Scientist: The starting design is a 64-residue minibinder against a hexapeptide transferase family protein from Flavobacteriaceae. How does it sit?

Target: MVIGVLFQKKVEILTGITLPYSTQIGEGLYIGHHSGIIVNANAVIGSNCNISQGVTIGVSGRGDQRGVPIIGNRVYIGVNAVIAGRITVGDAAVIAANSLVTRNVDSHTTVMGVPAVQVSDNDSRDYI

Starting binder: MSREEIEREIDRLSREAEPLSERIREYRRRGDSRRAQYIQQELVKPLVRRLKRLIAAEIALAAQ

This is the structural model for those sequences.
């Protein structure tokens, strides 16, 4: 996929977004501030997500727990959050700014911290 | 670093965050917010910064 790699590189230079064209992305992705976003090609991002600046989504884990995140629909990901590993982020979850997410996130919850833990059952409806 | 070395380091740093978070929570329970703040700023923040750089490097190597 040489053509796809070259186009991706040009977009990365112009926008500061590293989002490989082969990443599976649902409809309605919103990127409000588009610098510093880096996403592994094998990550899955559902529909109607809102990804803030500085977000990093990548591989982590060992052996059969190694992998990349699967992110559901209507997920809000706050500034500078890191999501890594073979984990699922449930639909309508909120990832607070500056969080390190290394474990599954339940749908319709807010997680925060390093590593992130659930802090509420508030969902993403106010952020999407 | 090789791709395998990068991935091992990503895993190691991701797991290292757990004990630091535990220490922060413990100091906060004791009311020692200055020590909790120190761990957050001096240990956790650099760890996350390095982790982001390693993930970015892994992504660049995987595109090859």

Colleague: Its first helix runs past the target loop carrying S60, R62 and R66. Its second lies across target strand residues T56, V82 and L100. None of these binders has been made or assayed; all structures and outcomes are predictions.

Scientist: What does D11→E do? The aspartate pairs with target R62 and hydrogen-bonds to the G61 backbone.

Colleague: It ranks lower than the start, with no reliable placement. The extra carbon may push the charge out of position.

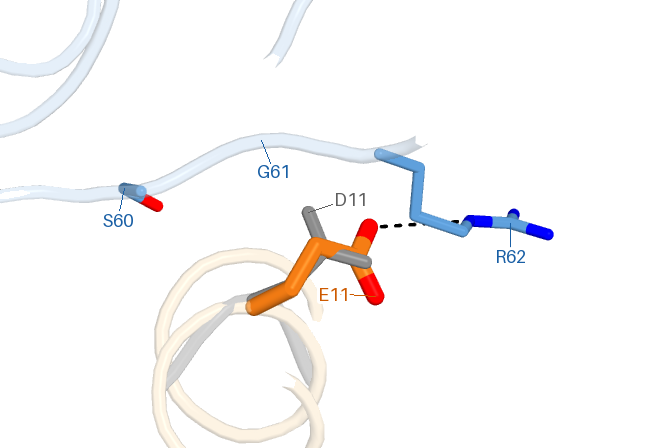
D11→E beside target S60, G61 and R62, with the old side chain gray, the new one orange and target residues blue. Throughout, dashed lines are the polar contacts of just the one model drawn; the description keeps to bonds found in a majority of the models.

Scientist: And S21→W with A56→Y? The serine rests on target P115, and the alanine grazes I38.

Colleague: Predicted binding is greatly reduced, and the pose is uncertain. Either large ring might crowd the interface.

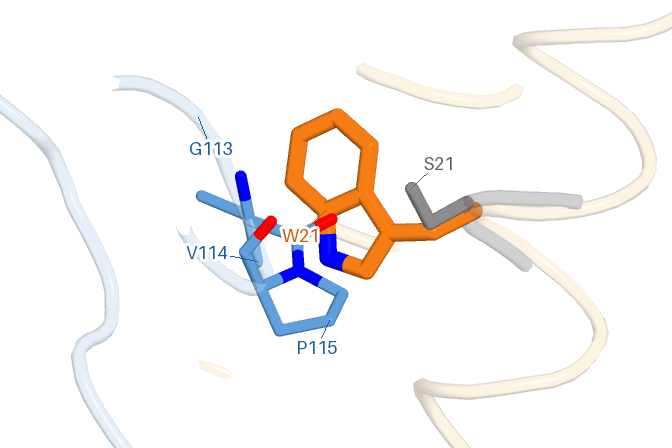
S21→W, overlaid on the earlier pose, near target G113, V114 and P115.

Scientist: What about S21→F alone, at that same contact?

Colleague: It is expected to be a weaker binder than the start. Again no pose is dependable, suggesting little room for a ring here.

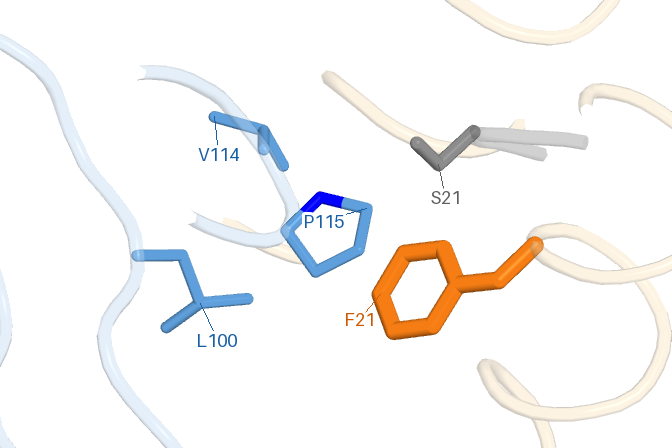
S21→F near target L100, V114 and P115.

Scientist: Next come R28→K and V48→F. The arginine has no consistent partner, while the valine touches target V114.

Colleague: This ranks far higher and becomes the current lead. Binder F48 spreads over target V82, N98, S99, L100 and V114, though binder D11 and S14 lose hydrogen bonds. Covering that largely nonpolar patch probably explains the gain, but the two substitutions aren't separated.

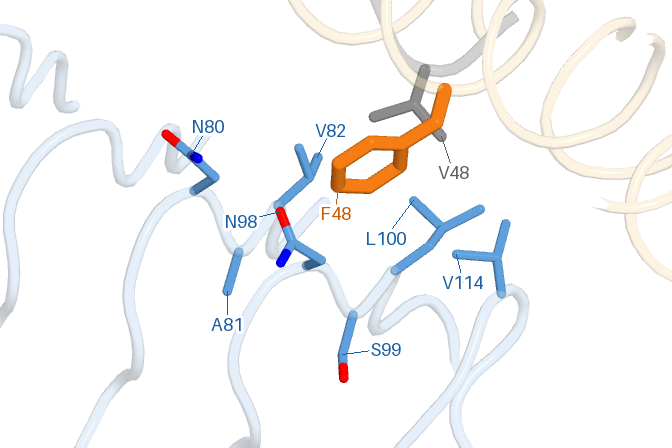
V48→F among target V82, N98, S99, L100 and V114.

Scientist: How about K52→E with E58→S? The lysine hydrogen-bonds to target T56 and the G54 backbone, the glutamate to N40.

Colleague: The predicted effect is strongly negative, and the binder can't be placed with confidence. Glutamate cannot donate lysine's hydrogen bonds, and serine may be too short to reach, so either could be responsible.

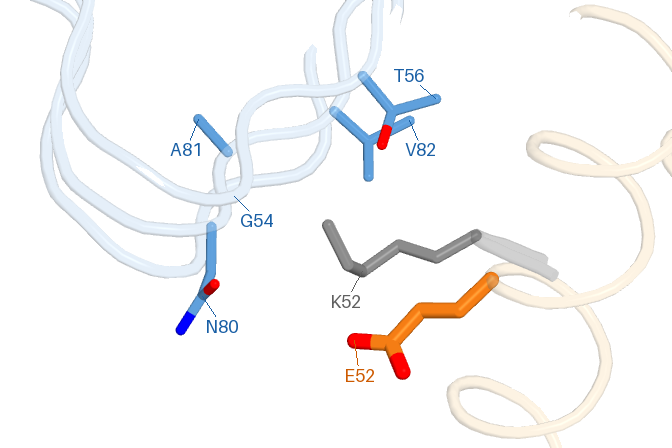
K52→E, overlaid on the earlier pose, near target G54, T56, N80 and V82.

Scientist: And V44→Y with I55→M? The valine meets target V114, the isoleucine T56 and G58.

Colleague: That ranks far below the current lead. The tyrosine bonds to the target's N98 backbone and the methionine touches V82 and L100, but binder K52 loses its bond to target T56. The new contacts may not repay the rearrangement.

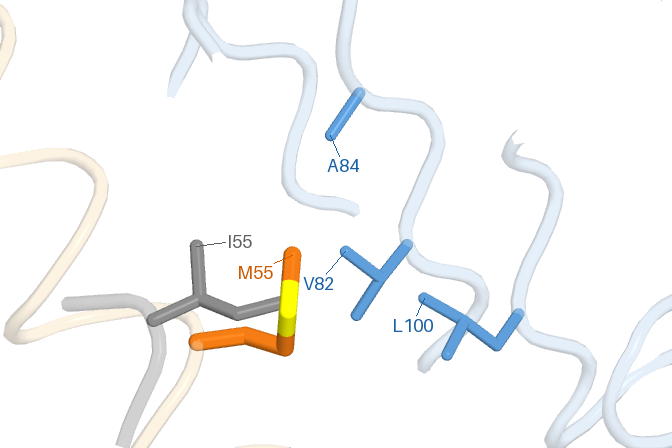
I55→M near target V82, A84 and L100, with the old binder overlaid on the new pose.

Scientist: What happens with R3→E? That arginine sits near target R66.

Colleague: Predicted binding is improved, making this the current lead. The glutamate forms a salt bridge with target R66, and binder E7 gains hydrogen bonds to target S60 and G61. Turning repulsion into attraction is the likely reason.

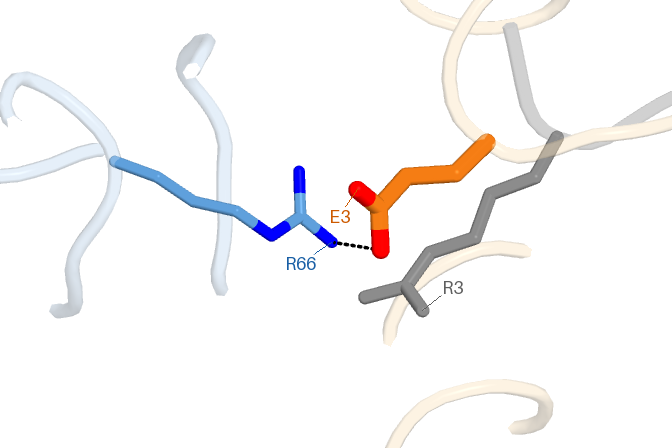
R3→E beside target R66, with the old binder overlaid on the new pose.

Scientist: Then R8→W and R25→W? The first arginine brushes target R62, and the second lies against V117.

Colleague: By the model, this is much less likely to bind. Binder W8 leans on target R62, but W25 finds no lasting partner and binder E3 loses its salt bridge. Those losses may outweigh the added packing.

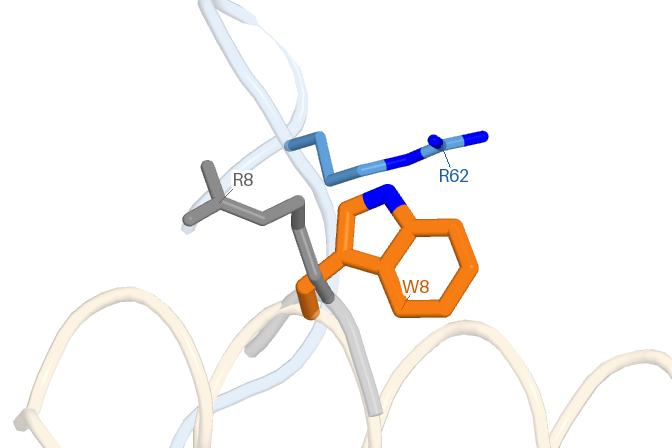
R8→W beside target R62, with the old binder overlaid on the new pose.

Scientist: What of F48→K, where the ring covers the target patch around V82, L100 and V114?

Colleague: It is expected to be a much weaker binder. Lysine bonds to the target's N80 backbone and still touches V82 and N98, but leaves S99, L100 and V114. A hydrogen bond apparently can't replace broad nonpolar coverage.

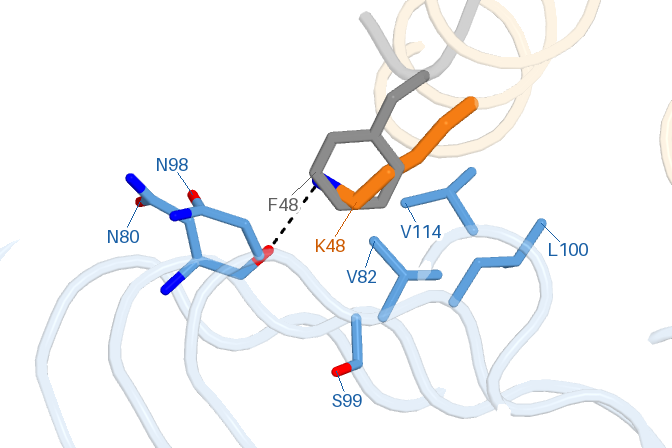
F48→K among target N80, V82, N98, L100 and V114.

Scientist: And R25→Y with I59→Y? The arginine contacts target V117, the isoleucine I38, N40 and G58.

Colleague: The pair ranks far lower. Binder Y25 makes no stable contact, while Y59 trades target G58 for T18. Rings may fit poorly at either site.

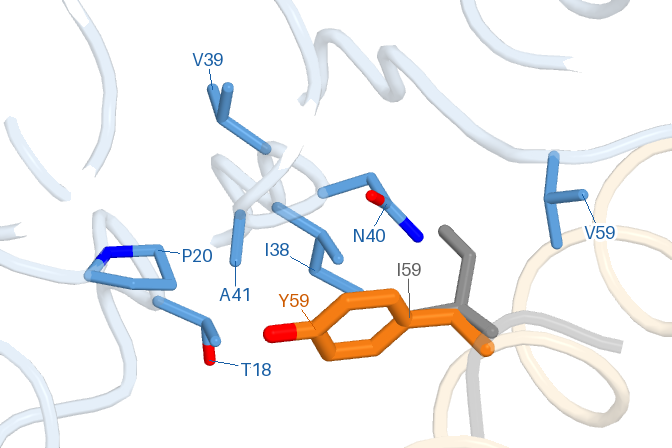
I59→Y near target T18, I38 and N40.

Scientist: Another trial combines S21→Y with I59→M. The serine now hydrogen-bonds to the target's V114 backbone, and the isoleucine sits as before.

Colleague: Predicted binding is sharply reduced, with no trustworthy pose. That fits the earlier trouble with rings at position 21, though methionine could contribute.

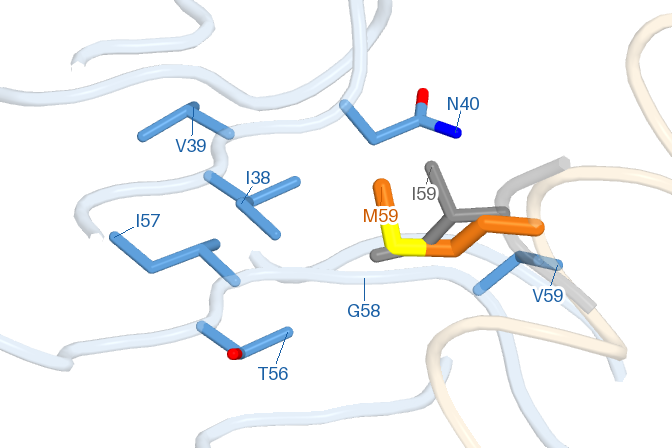
I59→M near target I38, N40 and G58.

Scientist: How do K52→Q and I55→Y fare? The lysine bonds to the target backbone at G54 and N80, and the isoleucine now touches V82 and A84.

Colleague: The predicted effect is positive, and both enter the current lead. Glutamine keeps the bond to target N80, while tyrosine retains V82 and A84 and adds S60 and L100. Wider packing with a preserved hydrogen-bond donor plausibly helps, though neither can be credited alone.

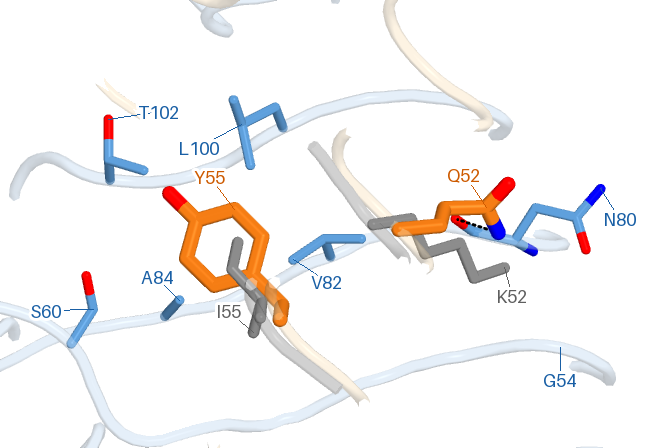
I55→Y and K52→Q near target S60, N80, V82, A84 and L100.

Scientist: What about E7→K with Y55→I? The glutamate bonds to target S60 and G61 and pairs with R66; the tyrosine spans from S60 to L100.

Colleague: This ranks much lower. The pose shifts, the lysine lies near positive target R66, the isoleucine meets T56, and binder E3 loses its salt bridge. Repulsion probably compounds the loss of the ring.

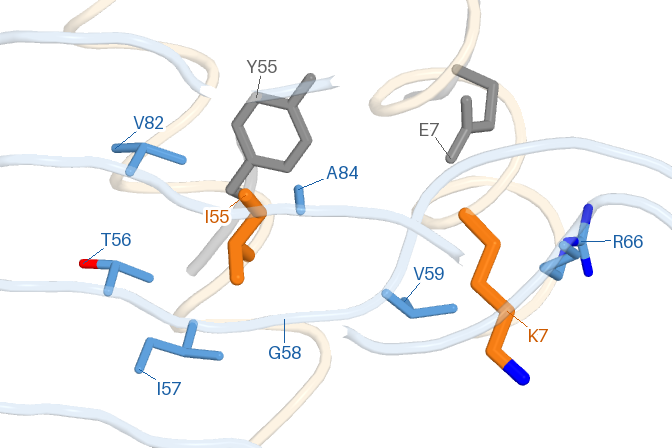
Y55→I and E7→K near target T56, V59, R66, V82 and A84.

Scientist: And F48→L with I59→F? The phenylalanine covers its target patch, now including N80, and the isoleucine meets I38, N40 and G58.

Colleague: A far weaker binder is expected. Leucine keeps only target N98 and V114, and the new ring exchanges G58 for T18. Reduced coverage at 48 and excess bulk at 59 are both plausible causes.

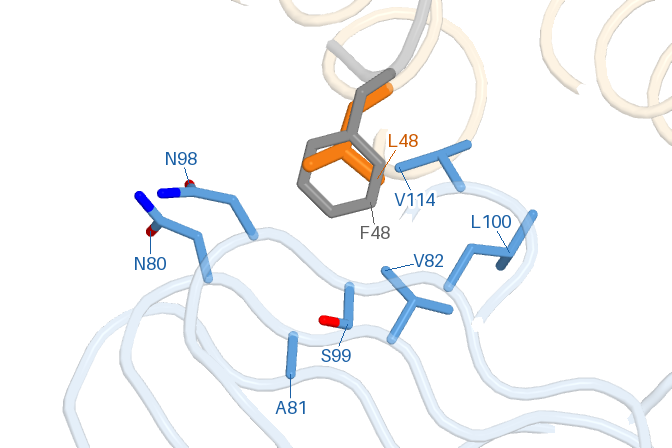
F48→L among target N80, V82, N98, L100 and V114.

Scientist: Suppose Y55→I comes with L51→S? The tyrosine sits as before, and the leucine only skims target L100 and V114.

Colleague: Predicted binding is reduced. Isoleucine keeps just target V82 and A84, serine grazes L100, and binder Q52 loses its hydrogen bond. The drop is milder than when Y55→I accompanies E7→K, which hints that the charge reversal is costly in itself.

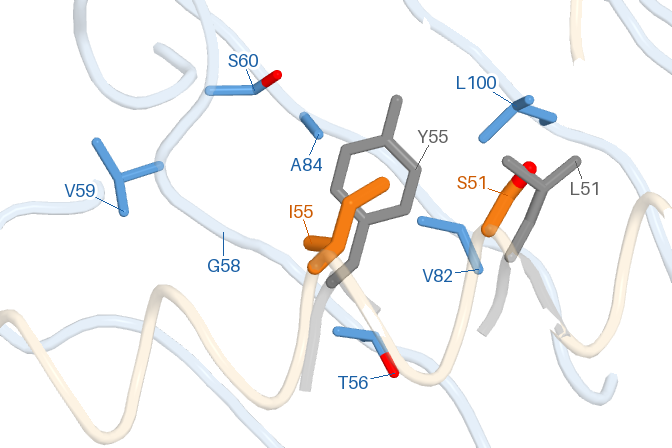
Y55→I and L51→S near target S60, V82, A84 and L100.

Scientist: What do D11→M and A17→M do? The aspartate pairs with target R62, and the alanine touches V114.

Colleague: The model makes this variant far less likely to bind. Binder M11 has no steady partner. M17 still touches target V114, but binder R25, V44 and F48 each lose some packing. The missing salt bridge and crowding at 17 may both matter.

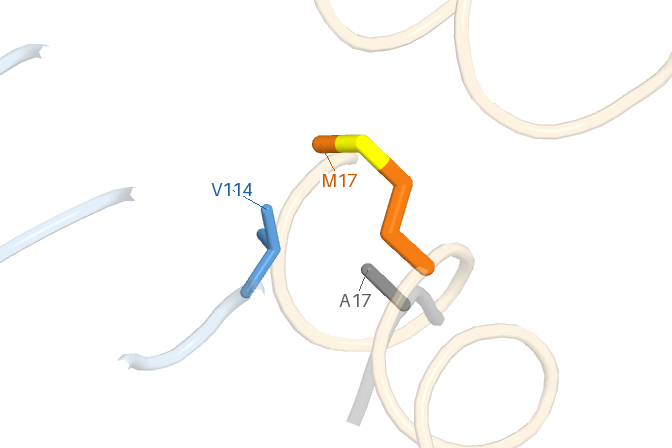
A17→M beside target V114.

Scientist: Which design comes out best overall?

Colleague: The one carrying R3→E, R28→K, V48→F, K52→Q and I55→Y. It ranks far above the start, with a confidently predicted interface.

Its sequence: MSEEEIEREIDRLSREAEPLSERIREYKRRGDSRRAQYIQQELVKPLFRRLQRLYAAEIALAAQ

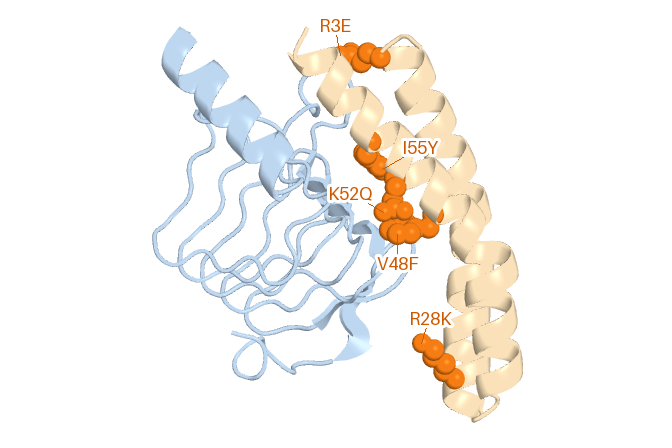
The final complex, with the target pale blue, the binder pale orange and side chains that differ from the start as orange spheres.

Scientist: So what does this target want from a binder?

Colleague: The predictions favor acidic residues facing the target's R62 and R66, supplied by binder E3, E7, D11 and E58. They favor aromatic coverage around target V82 and L100, with phenylalanine at binder position 48 and probably tyrosine at 55, alongside a donor such as glutamine at 52 for the target's N80 backbone.

Elsewhere on the binder, they lean toward small residues at 17 and 21, arginine at 25, valine at 44 and isoleucine at 59, although most of that evidence comes from paired substitutions. They disfavor positive charge near target R66, lengthening binder D11, lysine at 48, and rings at 21, 25 or 59.